The starting design is an 88-residue minibinder that lays a four-stranded sheet against Gp74 from Klumppvirus.

Target sequence: MMTYKEYEIMQINMLANLPYTRIRHINKSHSENKSHLCVNCGAELTKFYYSTASYKVNIPFKIVYTDTFLYLAVCSDTKGCYQRYCERIDNNVNG

Starting design: GPKPVDKKQYKRLLKIAEKEAKKALKDPDVVLLFANYSPFTDSIEFLLMSKKAYKNRFKGPKLALFALVNIKTGKTLSMPIFVRFEPQ

Structure prediction before any mutation:
């Protein structure tokens, strides 16, 4: 299992060194019209609510866009992100 | 500023990342999405994806390998991530 220091290094390098054209910072007050998953921990960053037929921001995140159509969504809170990553691994969910 | 690597050294580091990606993605055919120098870790960072996933890259999230390969030692820190492609 990757240490927090290693996890943080991966996230820093991912955000700093990608050839991105734009970065967006999304908090809970923002509207998003689609599903986003964190590329690192896999958390649902936005959730669809059938009662309103709309998406709401569940976890604050950043989106990095590149000029090759690639984009990445990453939790803004690295510590919480790592905790969710570790919980997934520790749950030892084997198929 | 610091010079990253020459072409020969780059090819060596890329082979290391490709080997890691083939294992992690369980596919012998991988493509490089990008590479860049990371001065913080003195590494080249690579993002790799299977050719099959790349062909279908616009059809939802796809698994890729993000890898840092240390220039001097070749030691690798890598993590599978899910990425998306869509027009801006």
């Amino acid at each position: 299992m990757m240490t927090y220091k290693e996890y943080e290094i991966m996230q820093i390098n991912m955000l700093a060194n990608l050839p991105y054209t734009r970065i967006r910072h999304i908090n809970k007050s923002h509207s998003e019209n689609k599903s986003h998953l964190c590329v690192n921990c896999g958390a649902e960053l936005t959730k669809f609510y059938y009662s309103t037929a709309s998406y709401k921001v569940n976890i604050p995140f950043k989106i990095v866009y590149t000029d090759t159509f690639l984009y990445l969504a990453v939790c803004s809170d690295t510590k919480g992100c790592y905790q969710r990553y570790c919980e997934r691994i520790d749950n030892n969910v084997n198929g | 500023g610091p010079k990253p690597v020459d072409k020969k050294q780059y090819k060596r580091l890329l082979k290391i990342a490709e080997k890691e990606a083939k294992k992690a993605l369980k596919d012998p055919d991988v493509v490089l999405l990008f590479a860049n120098y990371s001065p913080f870790t003195d590494s080249i960072e690579f993002l790799l994806m299977s050719k099959k996933a790349y062909k279908n890259r616009f059809k939802g999230p796809k698994l890729a390998l993000f890898a840092l390969v240390n220039i001097k030692t070749g030691k690798t820190l890598s993590m599978p991530i899910f990425v998306r492609f869509e027009p801006q």

The binder's Phe66, Leu68, Leu77, Met79 and Ile81 cover a patch centred on the target helix bearing Met10, Asn13 and Met14. Its Asn36, Ser38 and Glu45 hydrogen-bond to the target's Asn13 or Asn17, while its Phe34 rests on Leu18 and Pro19. Farther along, binder residues 83 to 86 run beside the target's Phe69 to Leu72, pairing backbone to backbone. Every structure and binding effect described here is computed, not measured.

Phenylalanine in place of Leu77 leaves the binder's predicted hold on the target far looser. The leucine, on the fourth strand, nestles against the target's Met2, Glu6 and Met10, whereas the mutant cannot be placed with confidence. Both side chains are hydrophobic, so the likely difficulty is shape: a broad, rigid ring may not fit where a branched chain does.

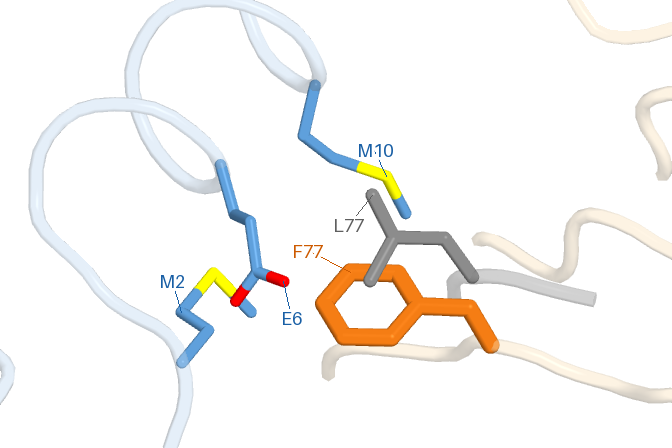
Phenylalanine in place of Leu77 near the target's Met2, Glu6 and Met10, with the old side chain gray, the new one orange and target residues blue. In every panel, a dashed line is a polar contact in that particular model; some don't hold up in repeat predictions, and the text doesn't count them.

Next to the working design, a mutant with phenylalanine in place of Glu45 and tyrosine in place of Gln88 is predicted to bind about equally well. On the second strand, the phenylalanine gives up the glutamate's hydrogen bond to the target's Asn17 and lies against Asn17 and Leu18. In the tail, the tyrosine leans on the target's Phe69, which the glutamine only grazes. Gains and losses may cancel, and neither mutation is kept.

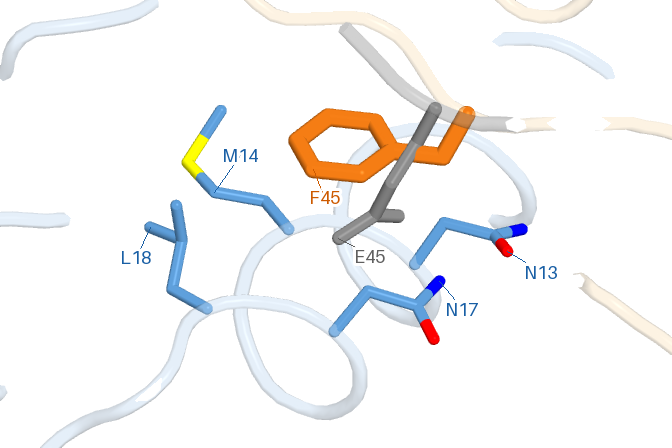
Phenylalanine in place of Glu45, with the target's Asn13, Met14, Asn17 and Leu18.

Leucine in place of Phe34, together with aspartate in place of Ser38, seems to diminish predicted affinity sharply. Both positions are on the first strand, where the phenylalanine covers the target's Leu18 and Pro19 and the serine hydrogen-bonds to Asn13. No reliable pose emerges. A smaller hydrophobe could cost contact, and a carboxylate could be hard to bury, but this pair cannot separate the two.

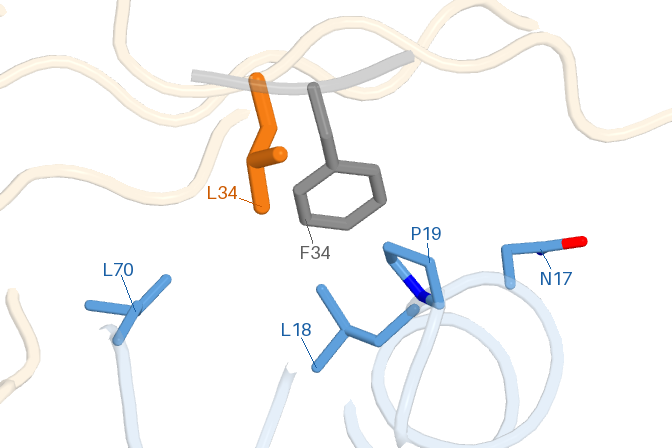
Leucine in place of Phe34, with the target's Asn17, Leu18, Pro19 and Leu70.

Serine in place of Glu86 appears detrimental to modelled binding. The glutamate, just past the fourth strand, forms a salt bridge with the target's Lys34, pairs its backbone with Phe69, and both hydrogen-bonds to and lies along Tyr71. The mutant's placement is uncertain. Serine may be too short to cover Tyr71, though which lost contact matters is unresolved.

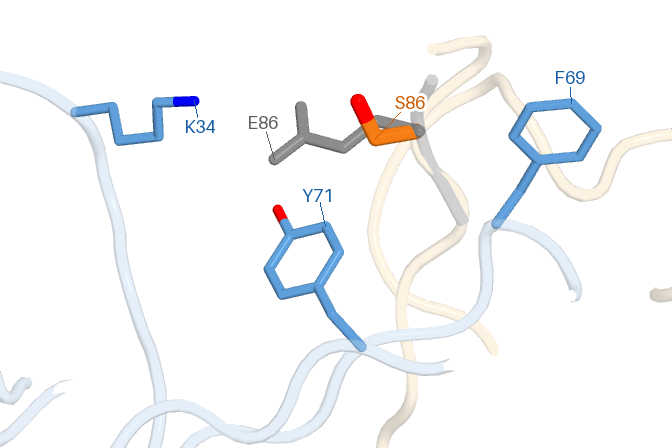
Serine in place of Glu86, with the target's Lys34, Phe69 and Tyr71.

Once arginine is put in place of Met79, the predicted interaction is severely undermined. The methionine reaches from the fourth strand in among the target's Met2, Tyr7 and Asn40, and the mutant finds no dependable pose. Arginine is also long and flexible, but its charged tip is probably costly to shield from water in this largely nonpolar recess.

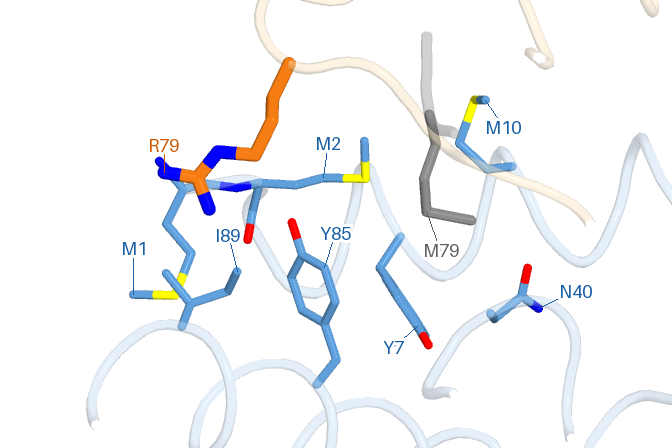
Arginine in place of Met79, laid onto the earlier design's pose, near the target's Met2, Tyr7, Met10 and Asn40.

Histidine in place of Tyr37, with arginine in place of Glu86, loosens the expected hold on the target. The tyrosine, on the first strand, only brushes the target's Asn17, while the glutamate is closely engaged with Lys34 and Tyr71. Arginine would put a positive charge near that lysine, a plausible cause, but the pose is uncertain and the histidine cannot be ruled out.

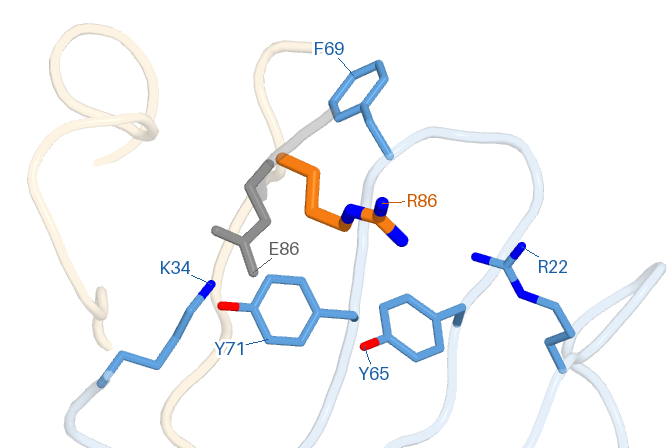
Arginine in place of Glu86, with the target's Arg22, Lys34, Phe69 and Tyr71.

Compared with the working design, the mutant with aspartate in place of Ser78 is predicted to bind far worse. The serine makes only glancing contact with the target's Met2 and Met10, and the mutant has no trustworthy pose, so the contacts explain little. Aspartate suits strands poorly and might unsettle the neighbouring Leu77 and Met79, or be repelled by the target's Glu6.

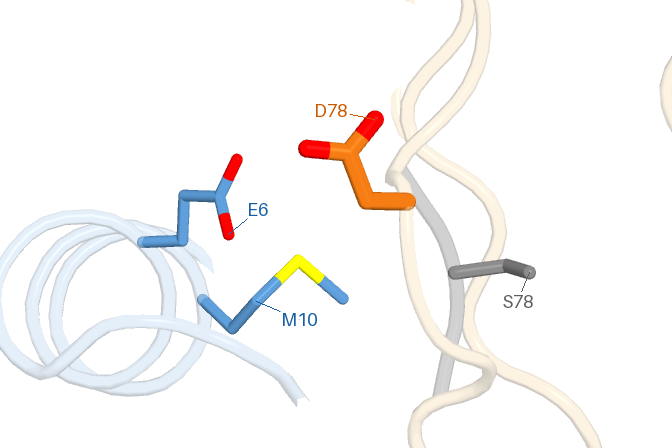
Aspartate in place of Ser78, laid onto the earlier design's pose, with the target's Glu6 and Met10.

Serine in place of Met79 seems to cut computed affinity heavily. Again no convincing pose replaces the one in which methionine meets the target's Met2, Tyr7 and Asn40. A short hydroxyl side chain would leave that space unfilled. Taken with the arginine result, this suggests that the position needs both reach and nonpolar character.

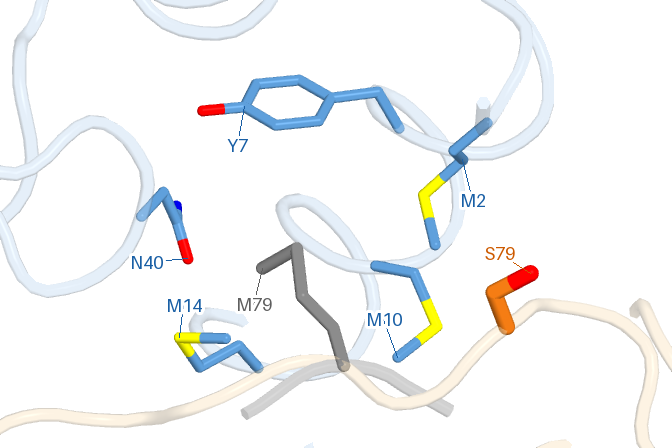
Serine in place of Met79, laid onto the earlier design's pose, with the target's Met2, Tyr7, Met10, Met14 and Asn40.

Valine in place of Glu45 appears beneficial to predicted binding, and this mutant becomes the working design. The hydrogen bond and contact with the target's Asn17 go, and the valine settles against Asn13. Valine favours strands and spares the interface a partly buried charge. Phenylalanine also removes that charge, yet brings no gain in its paired mutant, so compactness may matter too.

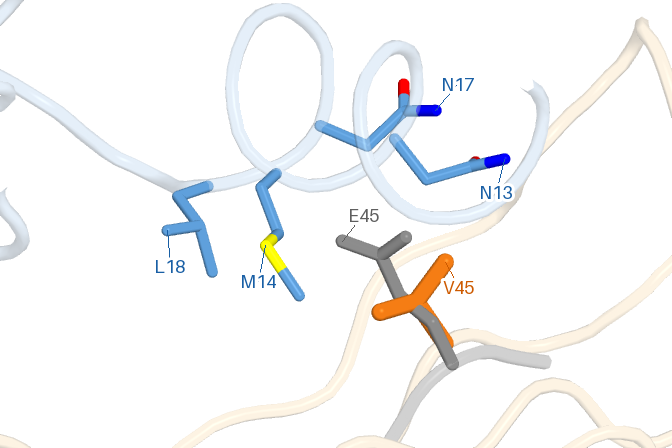
Valine in place of Glu45, with the target's Asn13, Met14, Asn17 and Leu18.

With valine in place of Ile81, the modelled interaction is weakened. The isoleucine, on the fourth strand, spans the target's Met14 and Val39, whereas valine keeps only Val39. Both residues are branched and suit a strand, so the loss probably comes from the missing carbon that gives isoleucine its reach to Met14.

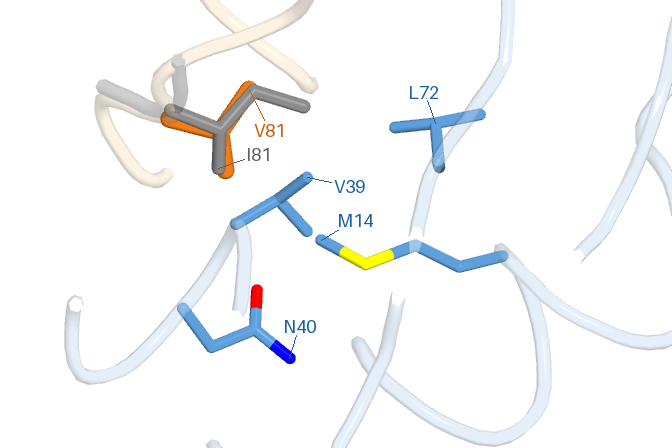
Valine in place of Ile81, with the target's Met14, Val39, Asn40 and Leu72.

Alanine in place of Phe82 and tyrosine in place of Phe85 together leave the predicted hold tighter, and both are carried forward. The phenylalanine at 82 hardly meets the target's Val39, but the alanine forms a backbone hydrogen bond with it, perhaps because less bulk lets the fourth strand approach. The tyrosine keeps the ring contacts with the target's Phe69 and Leu70 and adds Thr68. The binder's Arg84 loses a hydrogen bond to the backbone of Ser35. Neither mutation can be credited alone.

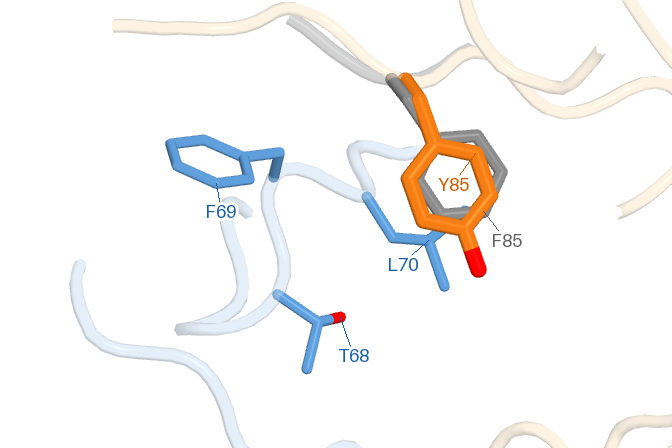
Tyrosine in place of the binder's Phe85, with the target's Thr68, Phe69 and Leu70.

Next to the new working design, a mutant with leucine in place of Val83 and asparagine in place of Gln88 is expected to bind worse. Leucine touches the same target residues as valine, Leu70 and Leu72. The glutamine by now rests on the target's Phe69, while the shorter asparagine only skims Phe69 and Tyr65. Elsewhere, the binder's Arg84 regains its bond to Ser35 and its Pro87 meets Phe69, so the contacts do not clearly account for the decline.

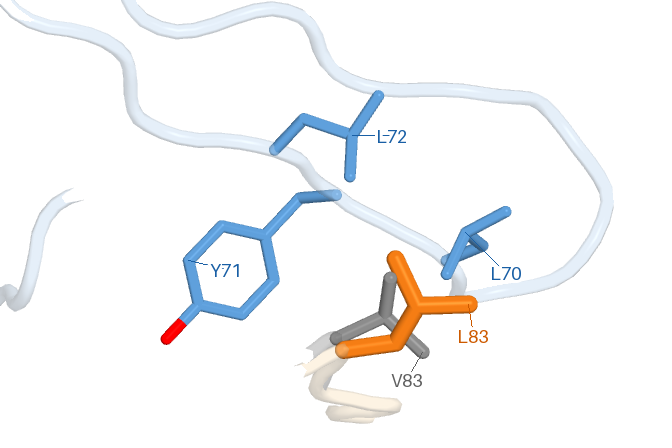
Leucine in place of Val83, with the target's Leu70, Tyr71 and Leu72.

Leucine in place of Phe34, combined with asparagine in place of Glu86, seems to enhance predicted affinity, and both enter the working design. The leucine keeps the target's Pro19 and trades Leu18 for Thr66. The asparagine gives up the salt bridge to Lys34 but retains the backbone bond to Phe69 and the contact with Tyr71. The binder's Arg84 recovers its bond to Ser35, and its Tyr85 leaves Thr68.

Which mutation drives the gain is unknown, but the salt bridge is evidently dispensable here. The result also points to aspartate at 38 as the likelier problem in the earlier leucine mutant, although the surrounding design has since changed.

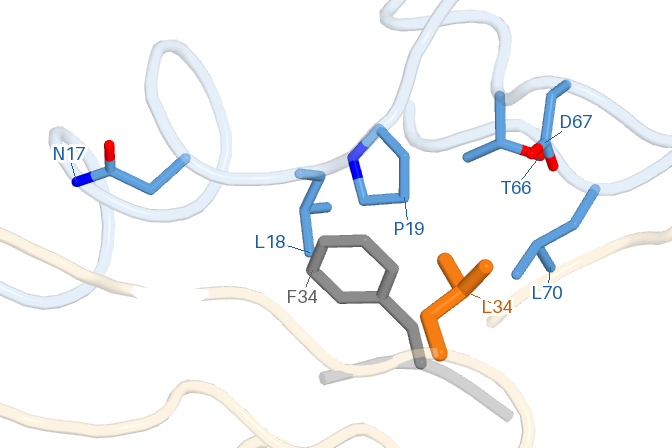
Leucine in place of Phe34, with the target's Leu18, Pro19, Thr66 and Leu70.

Tyrosine in place of both Met79 and Asn86 appears highly detrimental to computed binding. The methionine is now surrounded by the target's Met2, Tyr7, Met10, Asn40 and Tyr85, and the asparagine sits at Phe69 and Tyr71. The mutant yields no credible pose. A rigid ring may crowd the space that methionine threads into, in keeping with that position's sensitivity, though the tyrosine at 86 could contribute.

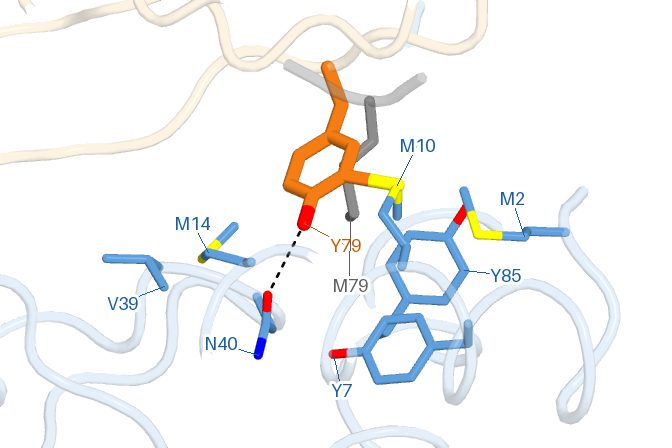
Tyrosine in place of Met79, with the target's Met2, Tyr7, Met10, Asn40 and Tyr85.

Once methionine stands in place of Gly1, the predicted interaction is weakened. Neither residue makes steady contact with the target from the binder's N-terminus, so the interface offers no explanation.

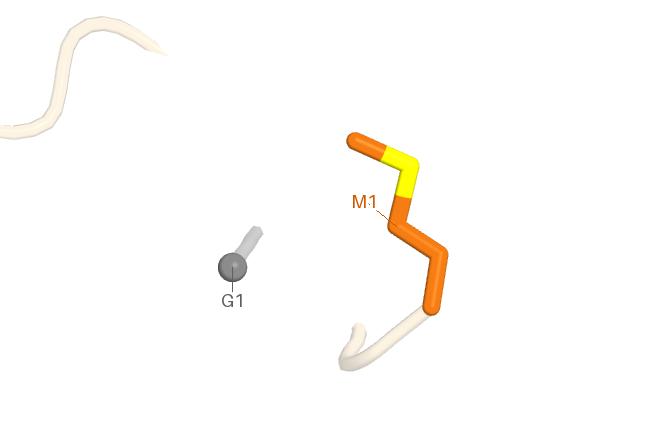
Methionine in place of Gly1, with the old binder laid onto the new pose and no target residue near enough to draw.

Aspartate in place of Asn36, with isoleucine in place of Val83, leaves the modelled hold looser. The asparagine, on the first strand, hydrogen-bonds to the backbone of the target's Asn17 and lies against Asn17 and Pro19, while aspartate only grazes this loop. Isoleucine adds Leu72 to the valine's contact with the target's Leu70. The loss of the amide's hydrogen-bond donor is the likelier cause, though it is not tested alone.

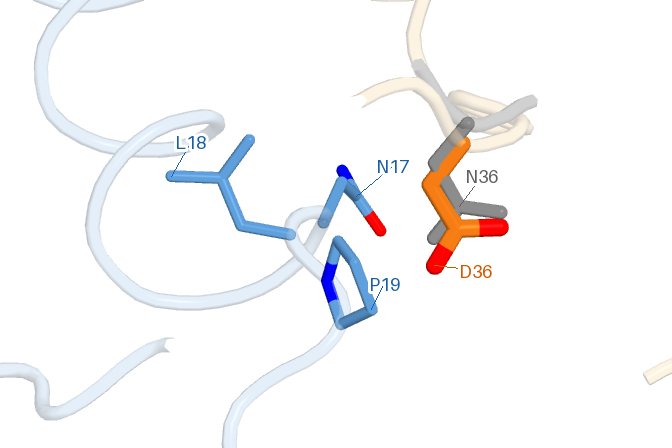
Aspartate in place of Asn36, with the target's Asn17, Leu18 and Pro19.

The best design overall carries Leu34, Val45, Ala82, Tyr85 and Asn86. It is predicted to bind far better than the starting design, and its interface is modelled with confidence.

Final design: GPKPVDKKQYKRLLKIAEKEAKKALKDPDVVLLLANYSPFTDSIVFLLMSKKAYKNRFKGPKLALFALVNIKTGKTLSMPIAVRYNPQ

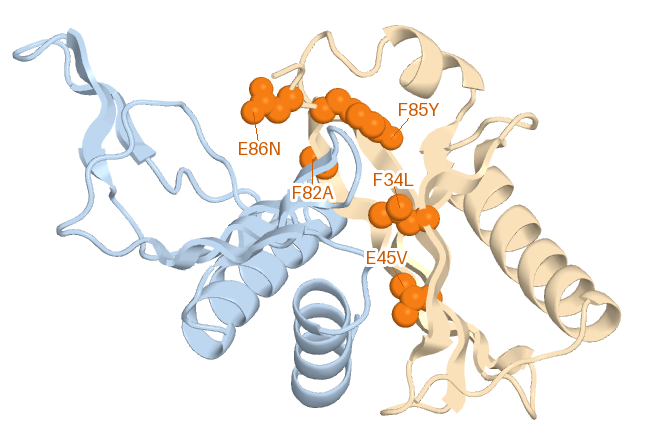
The final complex, with the target pale blue, the binder pale orange and the side chains that differ from the start as orange spheres.

Against this target, the predictions favor closely fitted, nonpolar side chains over the patch around its Met10 and Met14: leucine at binder position 77, methionine at 79, isoleucine at 81 and a compact valine at 45. The binder's Phe66 and Leu68 share that patch but are untested. Toward the target's Asn13, Asn17 and Pro19, they favor neutral hydrogen-bonding groups, Asn36 and Ser38, beside a hydrophobe such as Leu34. Backbone bonds from binder positions 82, 84 and 86 to the target's Val39, Tyr71 and Phe69 secure the sheet's edge. There the preferred combination, drawn from paired mutations, is a small residue at 82, valine at 83, an aromatic ring at 85 and asparagine at 86.

The predictions weigh most heavily against a ring at 77, aspartate at 78, and a charged or short polar residue at 79. They also disfavor shortening 81, serine at 86 and, without evident reason, methionine at 1. On the less certain evidence of pairs, they argue against aspartate at 36 or 38, tyrosine at 79, a larger residue at 83, and arginine or tyrosine at 86.